Designing an antibody Fv against a Rhodococcus protein

The target is the Activator of Hsp90 ATPase homologue 1/2-like C-terminal domain-containing protein from Rhodococcus.

Target sequence: MDASSSITRTVVVNAPRSAVWAAITDPDKISQWFGQRTSLDLSVGGKAAFTWDEHGTARAVVTEVDEPNTFGFRWAADMDADPVIGNSTLVRFTLSEHASGTELTVVETGFDTLDRDVADQKRAREGNVQGWHAELDELVAYLHGVKA

Starting Fv, numbered sequentially along each chain: VH: EVQLQQSGPELVQPGASVKISCKTSGYPLVFLIIHWVKQSHGKSLEWIGGIRAKFGRTSYKQSFKDKATLTVDKSSSTAYMELNSLTSEDSAVYYCATSTFYYWGQGTLVTVSA VL: DILLTQSPAILSVSPGERVSFSCRASQSVGAFLHWFQQRINGSPRLLIEYASTLASGIPSRFSGSGSGTDFTLTINSVESEDIADYYCQQSLDEPYTFGSGTKLEIK

All structures and binding effects here are computed estimates, and none has been tested by experiment.

Q: Might a candidate with heavy-chain tyrosine 27 to glutamine and light-chain leucine 92 to phenylalanine be expected to bind more poorly than the starting design?

A: No; it is predicted to bind better, and it becomes the reference on which further replacements are made. Heavy-chain Gln27 keeps the tyrosine's contact with target Val146 and also reaches target Lys147, hydrogen bonding to its backbone. Light-chain Phe92 retains a backbone hydrogen bond to target Lys29 and now also lies against that residue. Elsewhere, heavy-chain Ser99 gains a hydrogen bond to the backbone of target Tyr142, while heavy-chain Phe31 and Ile33 lose some packing. An amide suits exposed backbone and a ring suits lysine's hydrocarbon stem, so either replacement could be responsible.

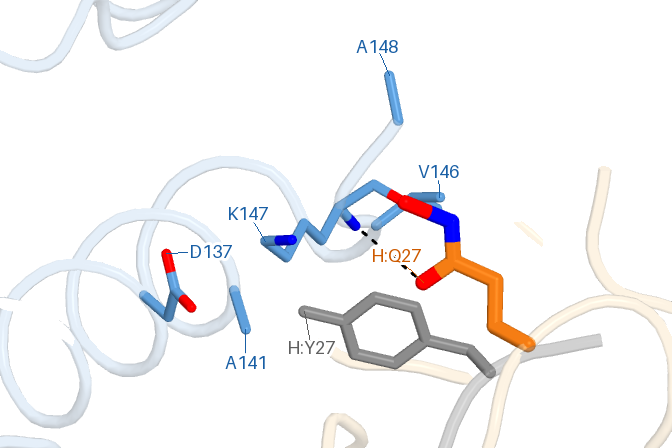
Heavy-chain tyrosine 27 to glutamine, with the old side chain gray, the new one orange, and target residues including Val146 and Lys147 blue. These views use one predicted model apiece and draw its polar contacts as dashes; the text goes by what most predictions agree on, which may be fewer bonds.

Q: Categorise heavy-chain threonine 98 to asparagine with light-chain phenylalanine 32 to histidine: is the pair predicted to be affinity-enhancing, affinity-reducing or affinity-neutral?

A: Strongly affinity-reducing, by prediction. In the reference, light-chain Phe32 rests on target Ala19, Ala22 and Lys29, whereas heavy-chain Thr98 only grazes target Gly145. The candidate cannot be placed reliably on the target, so its contacts are unknown. A polar histidine may be a poor cover for the alanine methyl groups.

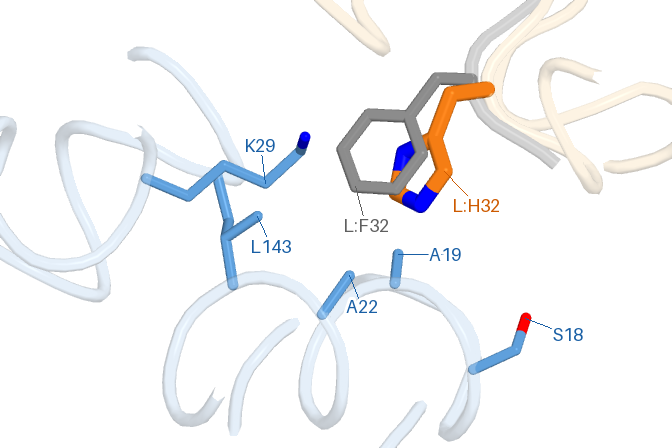
Light-chain phenylalanine 32 to histidine, overlaid on the reference pose near target Ala19, Ala22 and Lys29.

Q: Is a candidate with heavy-chain threonine 100 to asparagine and light-chain phenylalanine 32 to aspartate a stronger predicted binder than the reference?

A: No, it is predicted to be far weaker. Heavy-chain Thr100 fits against target Leu143 and His144 and hydrogen bonds to the latter's backbone. Asparagine lacks its methyl group, and aspartate would bring a charge to the target's alanine patch. Either could explain why no dependable binding arrangement emerges.

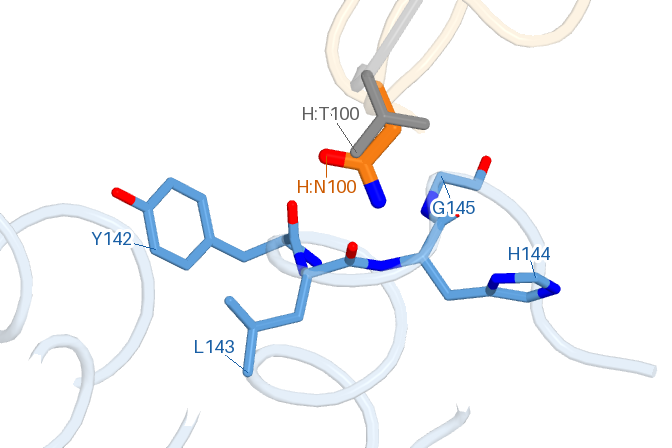
Heavy-chain threonine 100 to asparagine, overlaid on the reference pose near target Leu143 and His144.

Q: What's the likely effect of heavy-chain tyrosine 103 to threonine with light-chain tyrosine 50 to glycine?

A: A large loss in binding is expected. Light-chain Tyr50 covers target Ala15, Pro16, Ala19 and Leu143 and hydrogen bonds to that leucine's backbone, while heavy-chain Tyr103 leans on target Val146. The new complex is too uncertain to read, but removing both rings probably strips away much of the nonpolar contact.

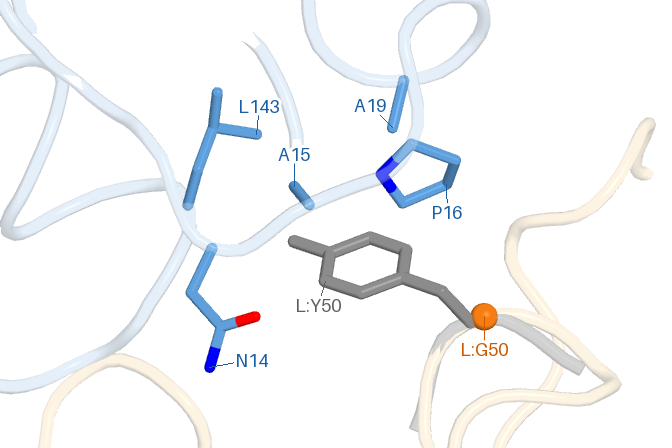
Light-chain tyrosine 50 to glycine, overlaid on the reference pose near target Pro16, Ala19 and Leu143.

Q: Would heavy-chain tyrosine 103 to arginine with light-chain glutamate 49 to glycine hurt how this binder sticks to the target?

A: Yes, it's predicted to hurt. Heavy-chain Arg103 finds no lasting partner, so the tyrosine's contact with target Val146 disappears. In the light-chain framework, Glu49 only brushes target Asn14 and His144, and Gly49 only brushes target Val146. Heavy-chain Gln27 also lets go of target Val146 and Lys147. A looser hold on this tail seems to outweigh a new hydrogen bond from heavy-chain Ser99 to the backbone of target Ala141.

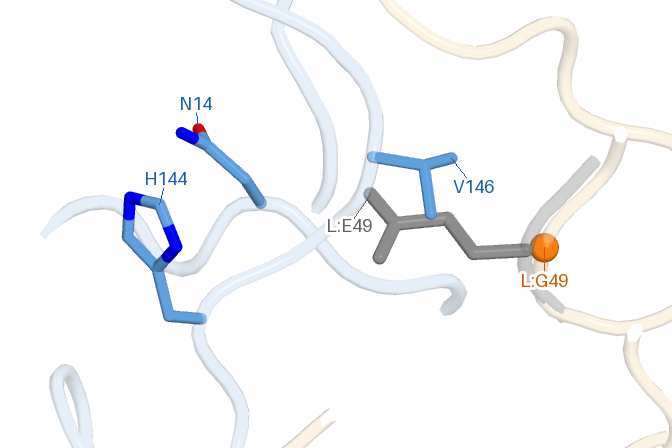
Light-chain glutamate 49 to glycine, with target Asn14, His144 and Val146.

Q: Might heavy-chain phenylalanine 31 to glutamate with light-chain glutamate 94 to proline be expected to give poorer binding?

A: Yes, much poorer binding is expected. Heavy-chain Phe31 merely skims target Ala141, as light-chain Glu94 does target Gln32, and the candidate has no trustworthy placement. These faint contacts do not explain the loss. Proline might distort its loop, or the new glutamate might be repelled by target Asp137 and Glu138.

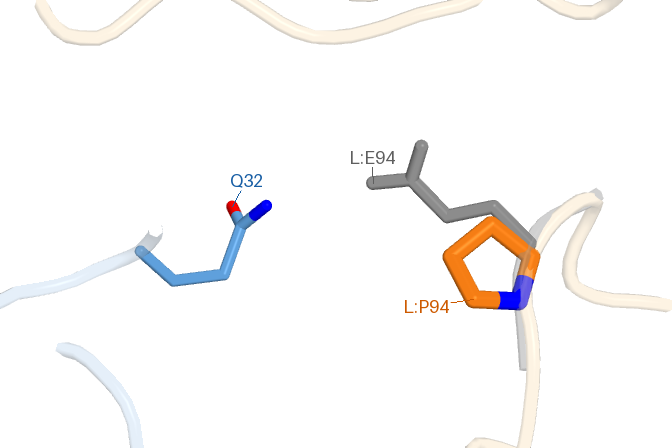
Light-chain glutamate 94 to proline, overlaid on the reference pose near target Gln32.

Q: Categorise arginine 52 to histidine with phenylalanine 55 to valine, both in the heavy chain: enhancing, reducing or neutral for predicted affinity?

A: Reducing, and by a wide predicted margin. Heavy-chain Arg52 forms a salt bridge with target Glu138, while heavy-chain Phe55 hardly meets the target. Histidine is shorter and mostly uncharged, so the bridge is probably lost, though no reliable model of the complex confirms this.

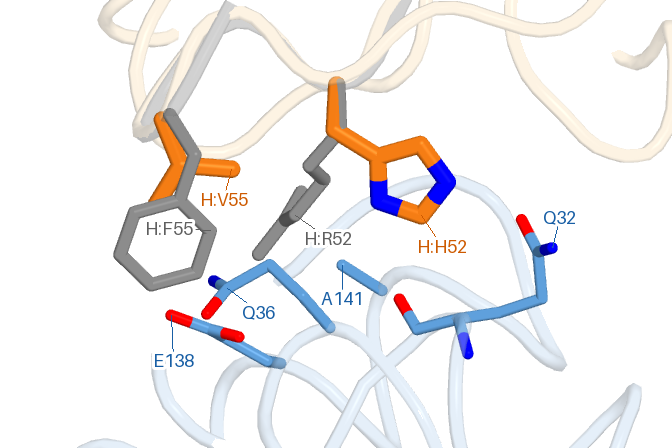
Heavy-chain arginine 52 to histidine and phenylalanine 55 to valine, overlaid on the reference pose near target Gln36 and Glu138.

Q: Do heavy-chain arginine 52 to tyrosine and heavy-chain threonine 100 to glycine make a stronger predicted binder than the reference?

A: No, a far weaker one in the prediction, with no settled position on the target. Tyrosine offers bulk but no positive charge for target Glu138, and glycine has no side chain to set against target Leu143 and His144. Both losses may contribute.

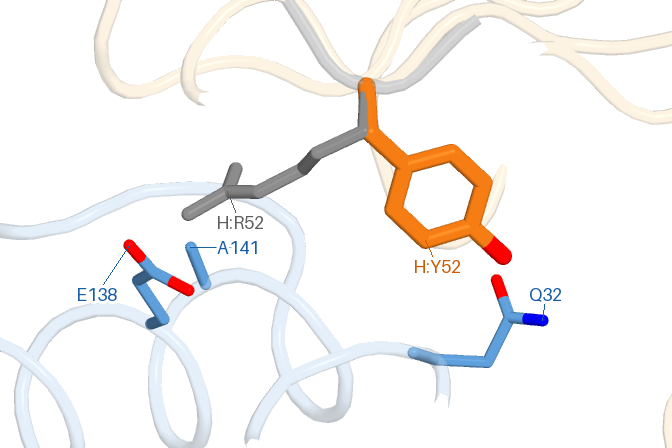
Heavy-chain arginine 52 to tyrosine, overlaid on the reference pose near target Glu138 and Ala141.

Q: What's the likely effect of heavy-chain lysine 54 to arginine with light-chain serine 56 to glutamine?

A: A gain in binding is predicted, and both replacements enter the reference. Heavy-chain Arg54 preserves the lysine's salt bridge with target Glu138 but not its packing, and heavy-chain Phe55 now settles against that glutamate. Light-chain position 56 has no persistent contact before or after. Arginine's broad charged group may suit the carboxylate better, but the contacts explain the gain only partly: several are lost, including that of heavy-chain Thr100 with target Leu143.

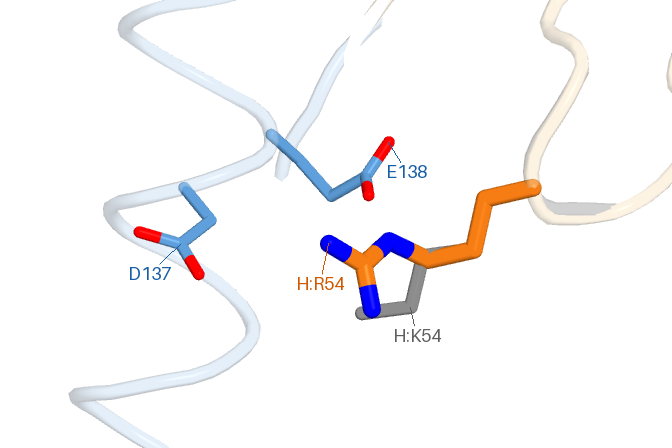
Heavy-chain lysine 54 to arginine near target Asp137 and Glu138, with the earlier binder overlaid on the new pose.

Q: Would heavy-chain glutamine 27 to tyrosine with light-chain phenylalanine 32 to leucine hurt binding?

A: Yes, it's predicted to hurt badly, and the binding geometry becomes uncertain. In the reference, light-chain Phe32 spans target Ala19, Ala22, Lys29 and Leu143, and heavy-chain Gln27 bonds to the backbone of target Lys147. The starting design accommodates heavy-chain Tyr27, so suspicion falls mainly on the leucine, which is nonpolar but lacks a broad, flat face.

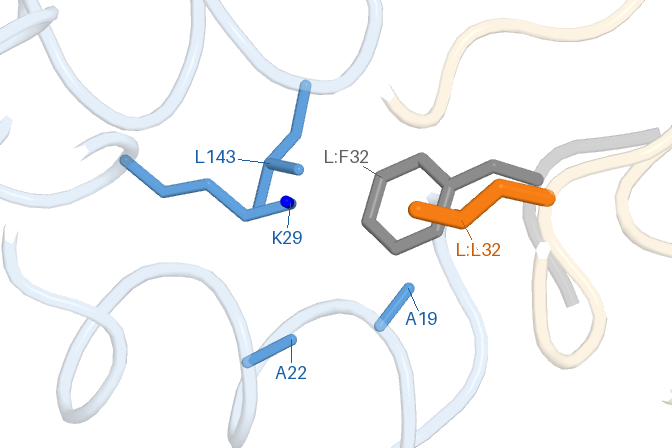
Light-chain phenylalanine 32 to leucine, overlaid on the reference pose near target Ala19, Ala22 and Leu143.

Q: Might the heavy-chain pair leucine 32 to threonine and arginine 52 to glutamine be expected to weaken binding?

A: Yes, far poorer binding is expected. Heavy-chain Leu32 has only glancing contact with target Gly145 and Val146, though it could support its own loop. Glutamine can hydrogen bond but cannot replace the salt bridge to target Glu138. With no credible complex to inspect, the missing charge is again a plausible cause.

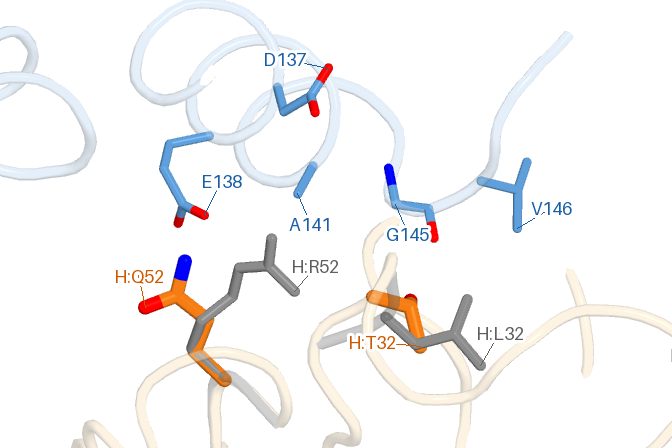
Heavy-chain arginine 52 to glutamine and leucine 32 to threonine, overlaid on the reference pose near target Glu138, Gly145 and Val146.

Q: Categorise the light-chain pair phenylalanine 32 to isoleucine and aspartate 93 to tyrosine: is it expected to enhance affinity, reduce it or leave it alone?

A: It is expected to reduce affinity sharply, and no firm placement results. Branched isoleucine probably cannot cover the target's alanine patch as the ring does. Light-chain Asp93 scarcely reaches target Lys29, but tyrosine would also remove any charge attraction between them.

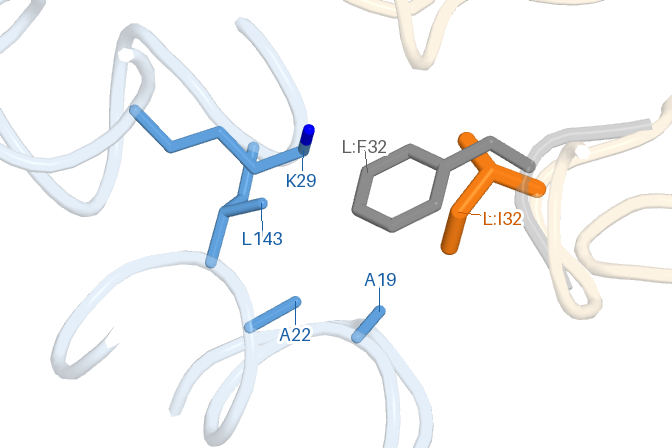
Light-chain phenylalanine 32 to isoleucine, overlaid on the reference pose near target Ala19, Ala22 and Lys29.

Q: Is a candidate with heavy-chain phenylalanine 31 to glutamine and light-chain phenylalanine 32 to glutamate a stronger predicted binder than the reference?

A: No, its computed binding is far weaker. Heavy-chain Phe31 lies against target Lys147 in the current reference, so two contacting rings give way to polar groups. The new contacts cannot be determined, but any attraction between glutamate and target Lys29 apparently fails to compensate.

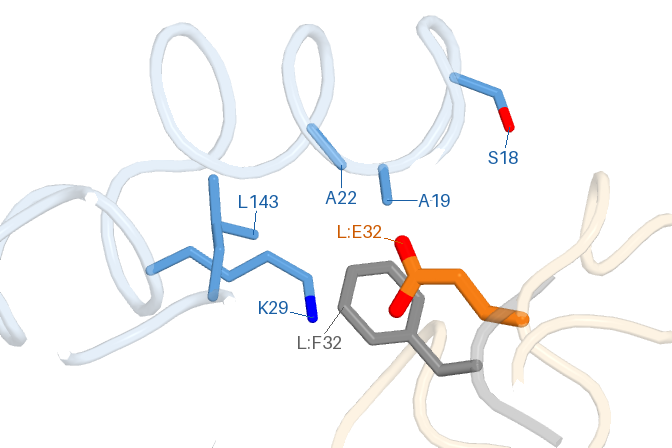
Light-chain phenylalanine 32 to glutamate, with target Ala19, Ala22, Lys29 and Leu143.

Q: What's the likely effect of heavy-chain isoleucine 33 to methionine with light-chain phenylalanine 92 to tyrosine?

A: Binding is predicted to improve, and this candidate becomes the reference. Light-chain Tyr92 keeps the same packing and backbone hydrogen bond with target Lys29. Heavy-chain Met33 touches target Ala141 more lightly than isoleucine does, while heavy-chain Arg52 gains contact with that alanine and heavy-chain Gln27 regains packing against target Lys147. The benefit may come from these indirect adjustments, and neither replacement can be credited alone.

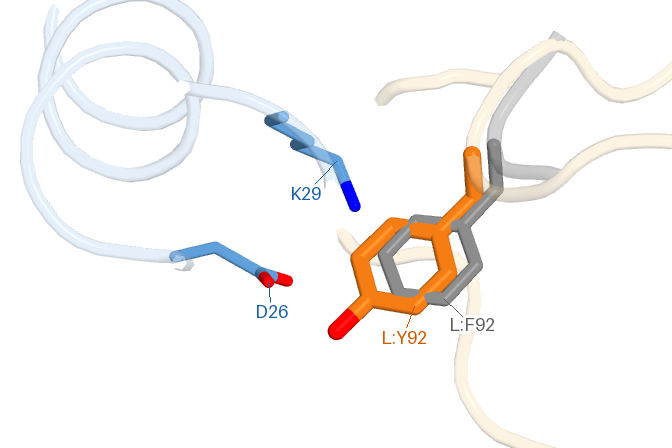
Light-chain phenylalanine 92 to tyrosine, with target Asp26 and Lys29.

Q: Would heavy-chain threonine 100 to glutamine with light-chain tyrosine 50 to valine hurt the binder's hold on the target?

A: Yes, it's predicted to hurt greatly, leaving no convincing bound arrangement. Valine is probably too short to cover target Ala15, Pro16 and Ala19, and its side chain cannot hydrogen bond to the backbone of target Leu143. Glutamine may also fit poorly where compact threonine meets target His144.

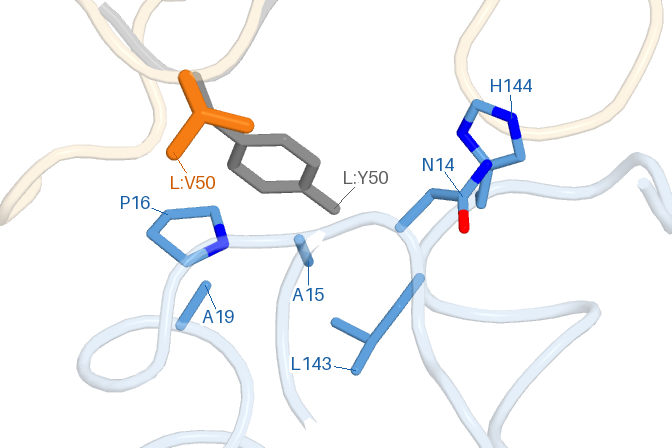
Light-chain tyrosine 50 to valine, overlaid on the reference pose near target Ala15, Pro16 and Leu143.

Q: Might a candidate with heavy-chain arginine 52 to asparagine and light-chain tyrosine 50 to phenylalanine be expected to bind more poorly?

A: Yes, much poorer binding is expected, and its contacts are unresolved. Short, neutral asparagine cannot supply arginine's salt bridge to target Glu138. Phenylalanine keeps the ring but lacks the hydroxyl that presumably bonds to target Leu143. Every other candidate lacking heavy-chain Arg52 also fares badly, so this does not establish that the hydroxyl is essential.

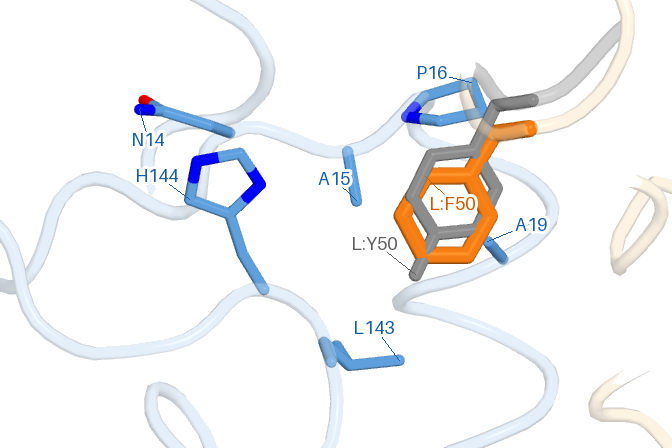
Light-chain tyrosine 50 to phenylalanine, with target Pro16, Ala19 and Leu143.

The best design overall carries heavy-chain Gln27, Met33 and Arg54 with light-chain Gln56 and Tyr92, and it is predicted to bind far better than the start.

Final sequence: VH: EVQLQQSGPELVQPGASVKISCKTSGQPLVFLMIHWVKQSHGKSLEWIGGIRARFGRTSYKQSFKDKATLTVDKSSSTAYMELNSLTSEDSAVYYCATSTFYYWGQGTLVTVSA VL: DILLTQSPAILSVSPGERVSFSCRASQSVGAFLHWFQQRINGSPRLLIEYASTLAQGIPSRFSGSGSGTDFTLTINSVESEDIADYYCQQSYDEPYTFGSGTKLEIK

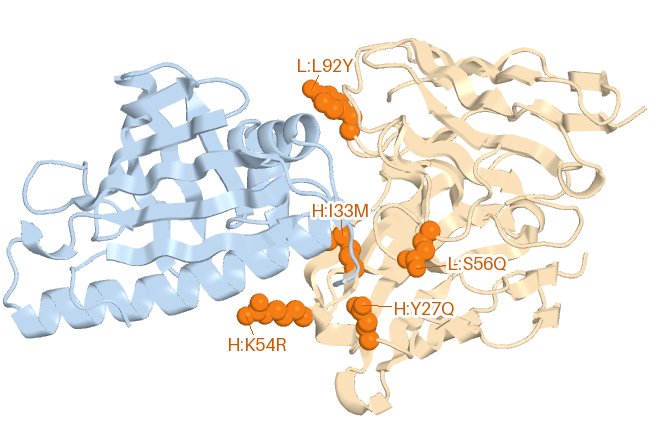
The final complex, with the target pale blue, the binder pale orange and the side chains that differ from the start as orange spheres.

Against this target, the predictions favor large aromatic side chains over the nonpolar surface around target Pro16, Ala19, Ala22 and Leu143, supplied by light-chain Phe32 and Tyr50. They also favor long, positive side chains beside target Glu138, with arginine at heavy-chain positions 52 and 54. Toward the target's tail, they favor compact heavy-chain Thr100 against target His144, heavy-chain Tyr103 against target Val146, and polar heavy-chain Ser99 and Gln27 for hydrogen bonds to the target's backbone. A ring at light-chain position 92 appears to suit target Lys29, which also forms a salt bridge with light-chain Asp93 in the final model.

The predictions argue against polar, charged or aliphatic replacements for light-chain Phe32, removing the ring of light-chain Tyr50, neutral residues at heavy-chain position 52, and disturbing heavy-chain Phe31 or Thr100. Because every replacement comes paired with another, these preferences are inferences, best supported where several different candidates agree.